Mutating an antibody Fv against an OB domain-containing protein

Target, an OB domain-containing protein: MPDDLDSDMKQFKRAPAVEKKIKDINPEEDIRVRIIGSVIDKGAGSLLVDDGSGSGEIIVEDPDEFEVGDPVIVLARVLPLEDDYELRAEIIKKAKSFDINLYRLATERKDKET

Starting Fv, with heavy (H:) and light (L:) chains each numbered sequentially: VH: EVQLQQSGAELVKPGSSVKISCKTSGDSFNNLIFNWVKQSHGKSLEWIGNINLRMDTVRYNQKFKGKATLTVDKSSSTAYIQLNSLTSEDSAVYYCARQRFPNYGGGRTSPLYWGQGTTLTVSS VL: DIVMTQSPASLSASVGDTVTITCRASEFIDDKLTWYQQKQGGSPQLLVYAASKLEDAVPSRFSGSGSGTQFSLKINRLQPEDFGTYYCQHNSILSSAFGGGTKLEIK

The two are predicted to dock like this:
């Protein structure tokens, strides 16, 4: 049990982040979210990330660490704005491309529920 | 009424350059992505590239690198494509097509909305 | 680069027929596929986006389906105004690619 808390699991278990599809983020309820997707564009201080459900601009400290096409896991803070909201990355990590594709396939079952 | 207004037809000589404009309303200009598409007579649509005004990025289809240059003028809400070193193979209809920046919830699959097209004829 | 393979290249059908046009992506593209109709002398007009979502004012006899790499556009009860050329498109903002088109002609 203590060893599970060292590096990889400690951040995810202790952070009050909720895994969300970008389309489902609600700035009135969500404070911190976990997003799994791919980088599809880079700005001067941000990345555009697509998780299959939608795309969102995420403010990051060092966007130059990432390239377009990189699979990523993002822990972001949801910051309400007057008309919209802003996602600011607290943690962003590259992920294996296989995991992203498998994750997307597993979540594409939403059409069968409607 | 067309939401995108492209400049008129061009008849030009080989070796010259041309600049085609695409004007839209300015209310949300900085949240738009402008795509440019070539359609040669009787052929399919070819994506040339896009310019993302939110991220300040430009992307090109590799086939058109060096041929096309995409720019914008924010003060006039106008996007441009410049085509250089023209040959008869550049004769085509050129479309601008806009989409909204794909922000949260609604942006995943933002559709393209097209201008009326600009016919370019490169004639010797 | 992603290649879109669209078939058939041309199709003749009668008013009242049901026709299906297919599009295959060379890579997984989720549901990032759009269908357009282009009538002669006009610009492409949006029919279906996100593989299966119908654009406003498009008749319900049009339907899109598929995900991943295999996609279809179906036109039920073909009407005279439906002939023209149909294109599929993959658009990820990173890049875009069009299918070769399907010319739909009325017998």
């Amino acid at each position: 049990m203590p060893d599970d808390l060292d590096s990889d699991m400690k951040q995810f278990k202790r952070a009050p982040a909720v895994e969300k599809k970008i389309k489902d983020i609600n700035p009135e309820e969500d404070i911190r979210v976990r997003i799994i997707g791919s980088v599809i564009d880079k700005g001067a201080g941000s990345l555009l990330v697509d998780d299959g459900s939608g795309s969102g601009e995420i403010i990051v400290e060092d966007p130059d660490e990432f390239e377009v096409g990189d699979p990523v896991i993002v822990l972001a803070r949801v910051l309400p704005l007057e008309d919209d909201y802003e996602l600011r990355a607290e943690i962003i990590k590259k992920a294996k491309s296989f995991d992203i594709n498998l994750y997307r396939l597993a979540t594409e079952r939403k059409d069968k529920e409607t | 009424e067309v939401q995108l207004q492209q400049s008129g037809a061009e008849l030009v000589k080989p070796g010259s350059s041309v600049k085609i404009s695409c004007k839209t309303s300015g209310d949300s200009f900085n949240n738009l992505i402008f795509n440019w598409v070539k359609q040669s007579h009787g052929k399919s649509l070819e994506w040339i590239g896009n310019i993302n005004l939110r991220m300040d990025t430009v992307r090109y289809n590799q086939k058109f690198k060096g041929k096309a240059t995409l720019t914008v003028d924010k003060s006039s809400s106008t996007a441009y494509i410049q085509l250089n070193s023209l040959t008869s193979e550049d004769s085509a209809v050129y479309y601008c097509a806009r989409q909204r920046f794909p922000n949260y919830g609604g942006g995943r699959t933002s559709p393209l909305y097209w201008g009326q097209g600009t016919t370019l004829t490169v004639s010797s | 680069d992603i290649v879109m393979t669209q078939s058939p290249a041309s199709l003749s059908a009668s008013v009242g027929d049901t026709v299906t046009i297919t599009c295959r992506a060379s890579e997984f593209i989720d549901d990032k596929l759009t269908w357009y109709q282009q009538k002669q002398g006009g610009s492409p007009q949006l029919l279906v986006y996100a593989a299966s979502k119908l654009e406003d004012a498009v008749p319900s006899r049009f339907s899109g389906s598929g995900s991943g790499t295999q996609f279809s556009l179906k036109i039920n009860r073909l009407q005279p105004e439906d002939f023209g050329t149909y294109y599929c498109q993959h658009n990820s903002i990173l890049s875009s690619a069009f299918g070769g088109g399907t010319k739909l002609e009325i017998k």

All structures and binding outcomes here came from prediction, not measurement.

Round 1 combined H:T57Y, H:Y104G and L:D30S. Seemingly, the variant's predicted affinity was far lower than the starting design's, so the start remained the incumbent. H:Thr57 had hydrogen-bonded to target Asp41, and H:Tyr104 had lain against target Gly56, Asp84, Tyr85 and Leu87. Losing those anchors may have outweighed removing L:Asp30 from beside the like-charged target Glu108, but the variant could not be placed reliably.

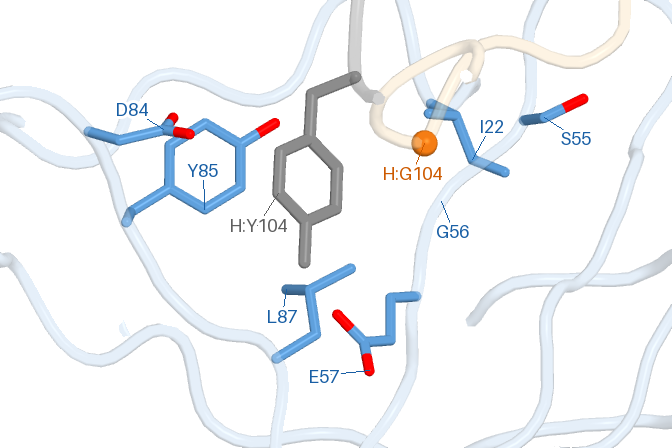
H:Y104G overlaid on the earlier pose near target Gly56, Asp84, Tyr85 and Leu87, with old side chains gray, new ones orange and target residues blue. Dashes in these pictures mark polar contacts in a single prediction; the description keeps to bonds found in a majority of the models.

Round 2 introduced H:L53P, H:Y104R and L:K53N. Note: these mutations were expected to strengthen the complex, and the variant became the incumbent. In a shifted pose, H:Arg104 in CDR-H3 formed a salt bridge with target Asp84, while H:Gly107 paired backbones with target Ser55. Neither position 53 made lasting contact. A cation plausibly suited this acidic target loop, though its share was not isolated.

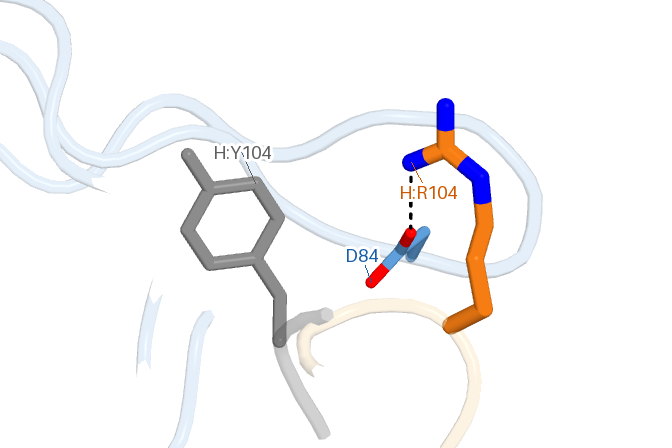
H:Y104R beside target Asp84, with the old binder overlaid on the new pose.

Round 3 tried H:N103K, H:G106V and H:R108L. Their predicted effect on binding was detrimental, and they were dropped. H:Asn103 had hydrogen-bonded to the backbone of target Glu57, whereas lysine only grazed target Ser55. H:Val106 made glancing contacts, and H:Leu108 left target Lys23. The pose moved, suggesting that this stretch of CDR-H3 fitted less well despite the relief of a charge repulsion.

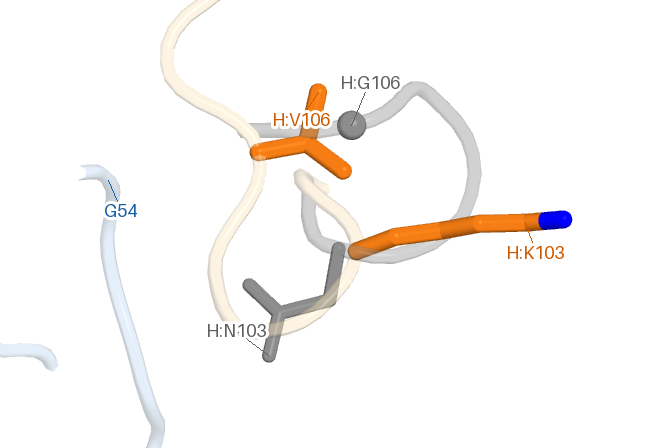
H:N103K and H:G106V near target Gly54, with the old binder overlaid on the new pose.

Round 4 made H:T57V, H:G106S and L:F28Y. For this variant, the modelled strength of binding shrank, and the incumbent stayed. Valine lacked the hydroxyl with which H:Thr57 could bond to target Asp41, and H:Asn52 also lost its hydrogen bond there as the pose shifted. H:Ser106 barely reached the target and L:Tyr28 had no stable contact. Poorer polar pairing with Asp41 was one possible cause.

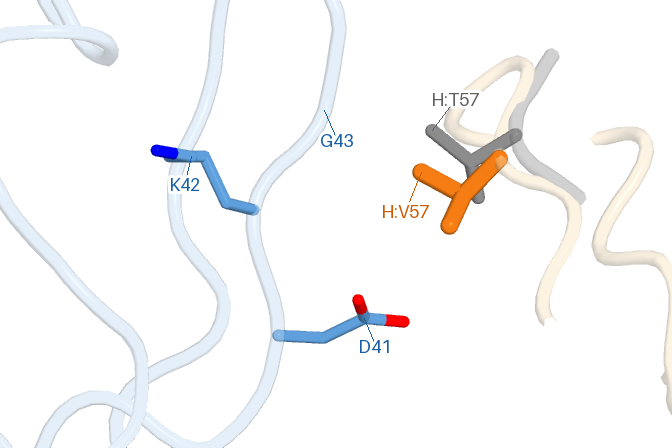
H:T57V near target Asp41, Lys42 and Gly43, with the old binder overlaid on the new pose.

Round 5 tested H:V58T alone. Seemingly, predicted affinity was about the same as the incumbent's, and the mutation was not kept. Neither residue at this CDR-H2 position engaged the target, so the added hydroxyl had no evident partner there.

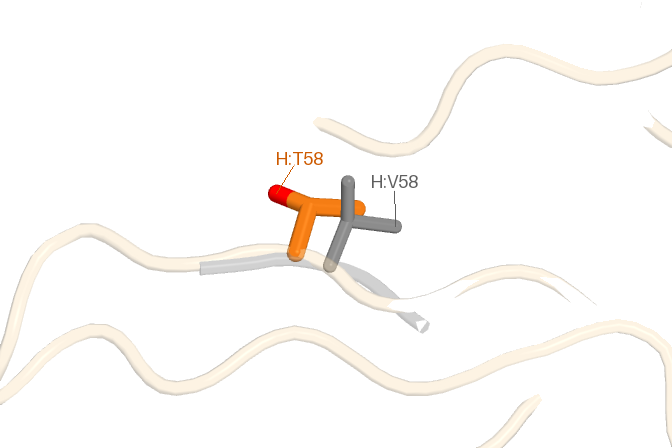
H:V58T, with no target residue close enough to draw.

Round 6 combined H:F101Y, H:R108S and L:S92G. Note: the set was expected to weaken the complex, and it was discarded. H:Tyr101 kept the phenylalanine's packing on target Leu48 but lost that on Glu57. H:Ser108 gave up target Lys23, and L:Gly92 lost a faint contact with target Asp50. H:Arg104 gained hydrogen bonds in the altered pose, apparently too little to offset these losses and H:Asn103's lost packing.

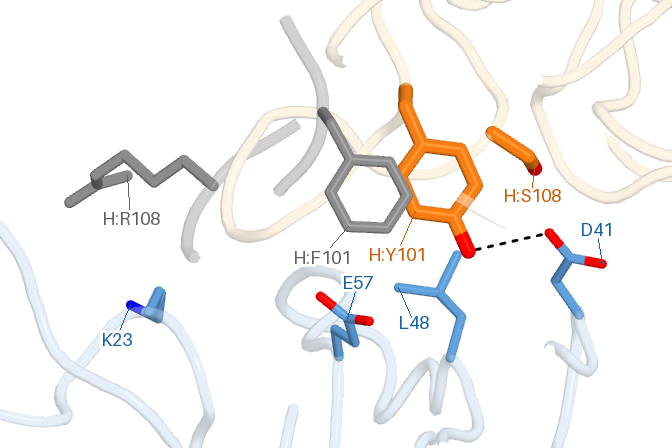
H:F101Y and H:R108S with target Lys23, Asp41, Leu48 and Glu57.

Round 7 introduced H:M55L, H:R104Y and L:D30S. Their computed effect on binding was roughly neutral, leaving the incumbent in place. H:Leu55 still touched target Asp41 through Gly43 but lacked methionine's reach to Leu48 and Glu57. H:Tyr104 traded the salt bridge for packing on target Leu81, Asp84 and Glu86. L:Ser30 exchanged salt bridges with target Lys21 and Lys23 for a hydrogen bond to Gly52's backbone. The new contacts may have compensated.

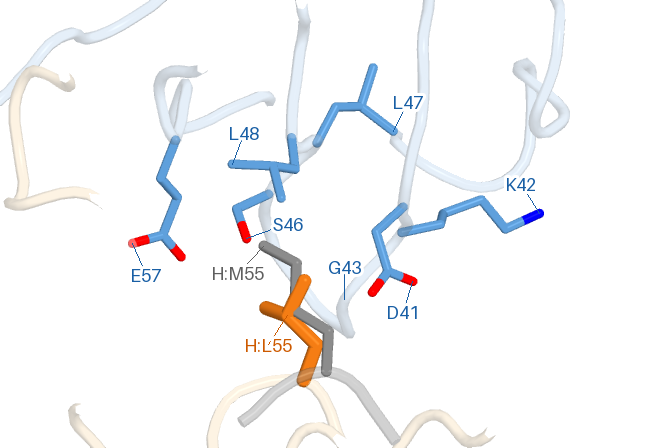
H:M55L beside target Asp41, Lys42, Gly43, Leu48 and Glu57.

Round 8 tested H:P102S alone. The predicted strength of binding grew, and this variant became the incumbent. Proline had rested on target Leu48 and Ser55, while serine lay against Asp84 in a new pose. H:Arg54 gained a salt bridge to Asp84, and H:Met55 paired backbones with target Ala44, although H:Asn52 released Asp41. Removing proline's ring probably freed CDR-H3 to settle against the acidic loop.

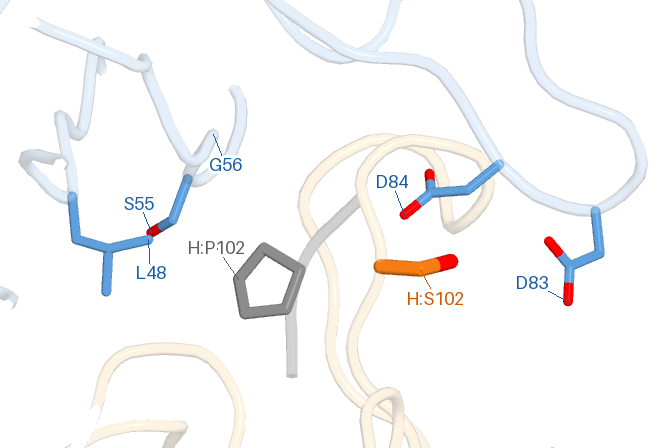
H:P102S with target Leu48, Ser55 and Asp84.

Round 9 paired H:D56G with L:S92D. Seemingly, modelled affinity matched the incumbent's, and the pair was not adopted. H:Asp56 had only brushed target Ala44, and neither new residue held a contact. Elsewhere, H:Gly106 gained a backbone bond to target Ser55 as H:Phe101 left that residue, perhaps an even trade.

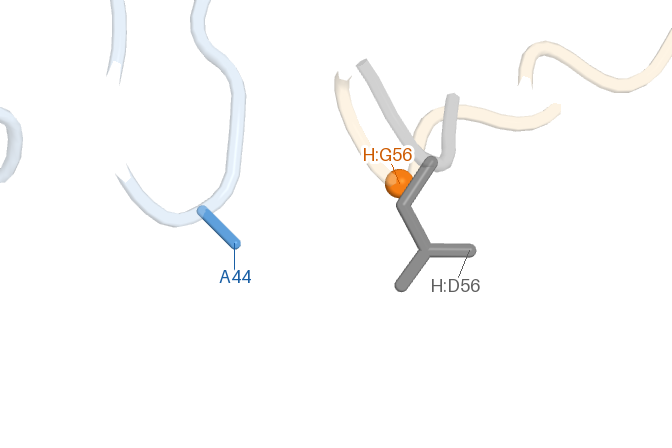
H:D56G near target Ala44.

Round 10 made H:R54H, H:F101V and H:S102G. Note: these were expected to weaken the complex greatly, and the incumbent stood. H:Arg54 had formed salt bridges with target Glu57 and Asp84, but the shorter, mostly uncharged histidine only hydrogen-bonded to Glu57. H:Val101 no longer reached target Leu48, and H:Gly102 scarcely met Asp84. Charge pairing and hydrophobic cover were lost together, and either could have mattered.

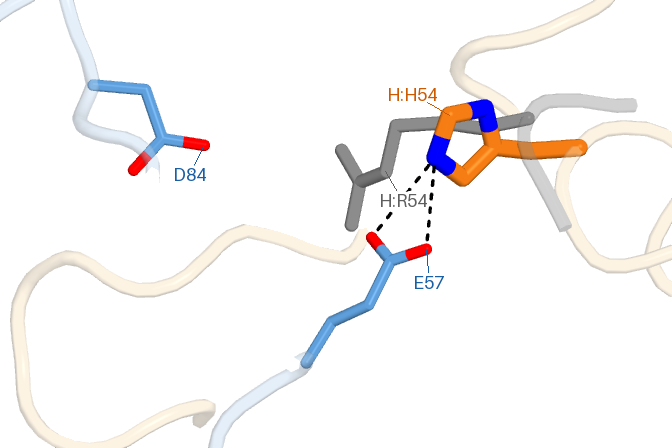
H:R54H with target Glu57 and Asp84.

Round 11 paired H:V58T with H:T109I. The predicted effect on binding was about neutral, and neither was retained. Both positions stayed clear of the target before and after. H:Ser102 lost its packing on target Asp84, at no apparent cost.

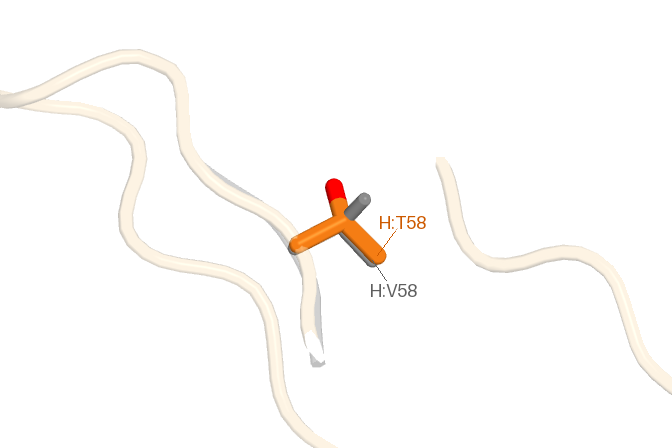
H:V58T, with no target residue within drawing range.

Round 12 combined H:M55L, H:S102P and H:R104Y. The computed strength of binding shrank sharply, and the variant was set aside. H:Leu55 lost methionine's backbone bond to target Ala44, and H:Pro102 returned to Leu48 and Ser55 as the pose shifted. H:Tyr104 gave up arginine's salt bridge to target Glu28 and its bonds to the Leu81 and Asp84 backbone. The same leucine and tyrosine had been tolerated in round 7, suggesting that the cost lay in undoing the arrangement H:Ser102 allowed.

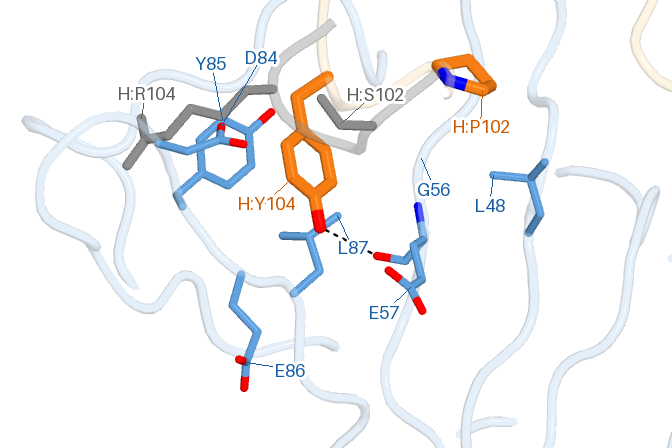
H:R104Y and H:S102P near target Leu48, Asp84 and Tyr85, with the old binder overlaid on the new pose.

Round 13 paired H:T109I with L:S92D. Seemingly, predicted affinity was higher, and the variant became the incumbent. Neither position contacted the target, and each mutation had appeared in a neutral pair, so direct contacts did not explain the gain. Any effect was presumably indirect: H:Ser102 now hydrogen-bonded to target Asp84 and H:Gly106 to the Ser55 backbone, while H:Arg54 let go of Asp84.

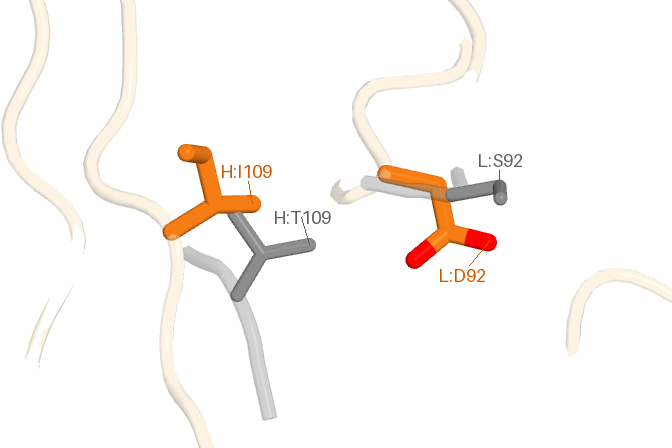
H:T109I and L:S92D, with no target residue near enough to show.

Round 14 tried H:D56Q and H:N103I. Note: the pair was expected to weaken the complex, and it was dropped. H:Gln56 touched target Ala44 as aspartate had. H:Ile103 kept its main-chain bonds and added packing on target Leu87, but lacked the amide with which asparagine bonded to the Glu57 and Tyr85 backbone. H:Ser102 and H:Arg104 also lost hydrogen bonds, so polar anchoring appeared more valuable here than added hydrophobic surface.

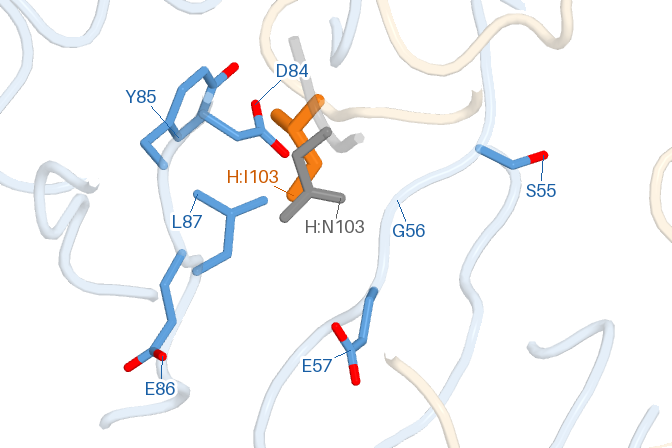
H:N103I among target Glu57, Asp84, Tyr85 and Leu87.

Round 15 combined H:S102I and H:R104G. Their modelled effect on binding was detrimental, and the incumbent held. H:Ile102 rested on target Asp84 without serine's hydrogen bond. H:Gly104 made only a main-chain bond to Asp84, forfeiting arginine's salt bridge to Glu28 and packing on Tyr85. Both mutations removed polar partners for an acidic surface, a likely reason for the decline.

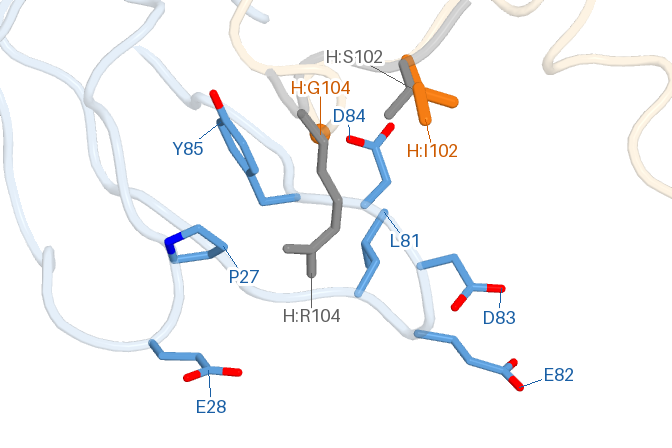
H:R104G and H:S102I near target Glu28, Leu81, Asp84 and Tyr85.

The best design came from round 13 and carried H:L53P, H:P102S, H:Y104R, H:T109I, L:K53N and L:S92D. It was predicted to bind far better than the start, with a confidently modelled interface.

Final Fv: VH: EVQLQQSGAELVKPGSSVKISCKTSGDSFNNLIFNWVKQSHGKSLEWIGNINPRMDTVRYNQKFKGKATLTVDKSSSTAYIQLNSLTSEDSAVYYCARQRFSNRGGGRISPLYWGQGTTLTVSS VL: DIVMTQSPASLSASVGDTVTITCRASEFIDDKLTWYQQKQGGSPQLLVYAASNLEDAVPSRFSGSGSGTQFSLKINRLQPEDFGTYYCQHNDILSSAFGGGTKLEIK

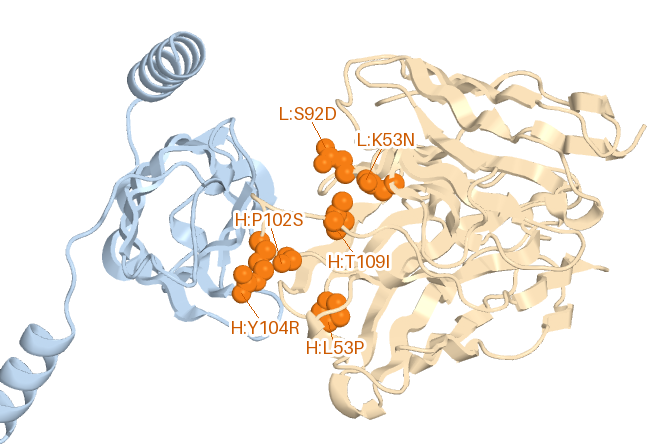
The whole final complex, with the target pale blue, the binder pale orange and side chains differing from the start as orange spheres.

The predictions favored a binder that met this target's acidic residues with cations and hydrogen-bond donors. H:Arg54 paired with target Glu57, H:Arg59 with Asp41, and H:Arg104 with Glu28. CDR-H3 carried much of the interface: a small hydroxyl at H:102 for target Asp84, an amide at H:103 for the Glu57 and Tyr85 backbone, and glycines at H:106 and H:107 bonded to the Ser55 backbone. Nonpolar contact came from H:Phe101 and L:Ile93 on target Leu48, L:Leu94 on Ile40, and the long H:Met55 across Gly43 and Glu57.

The predictions argued against proline at H:102, the clearest lesson because its replacement was tested alone. Less certainly, since these came in combinations, they disfavored glycine at H:104, replacing H:Asn103 or H:Gly106, and shortening H:Arg54 and H:Phe101.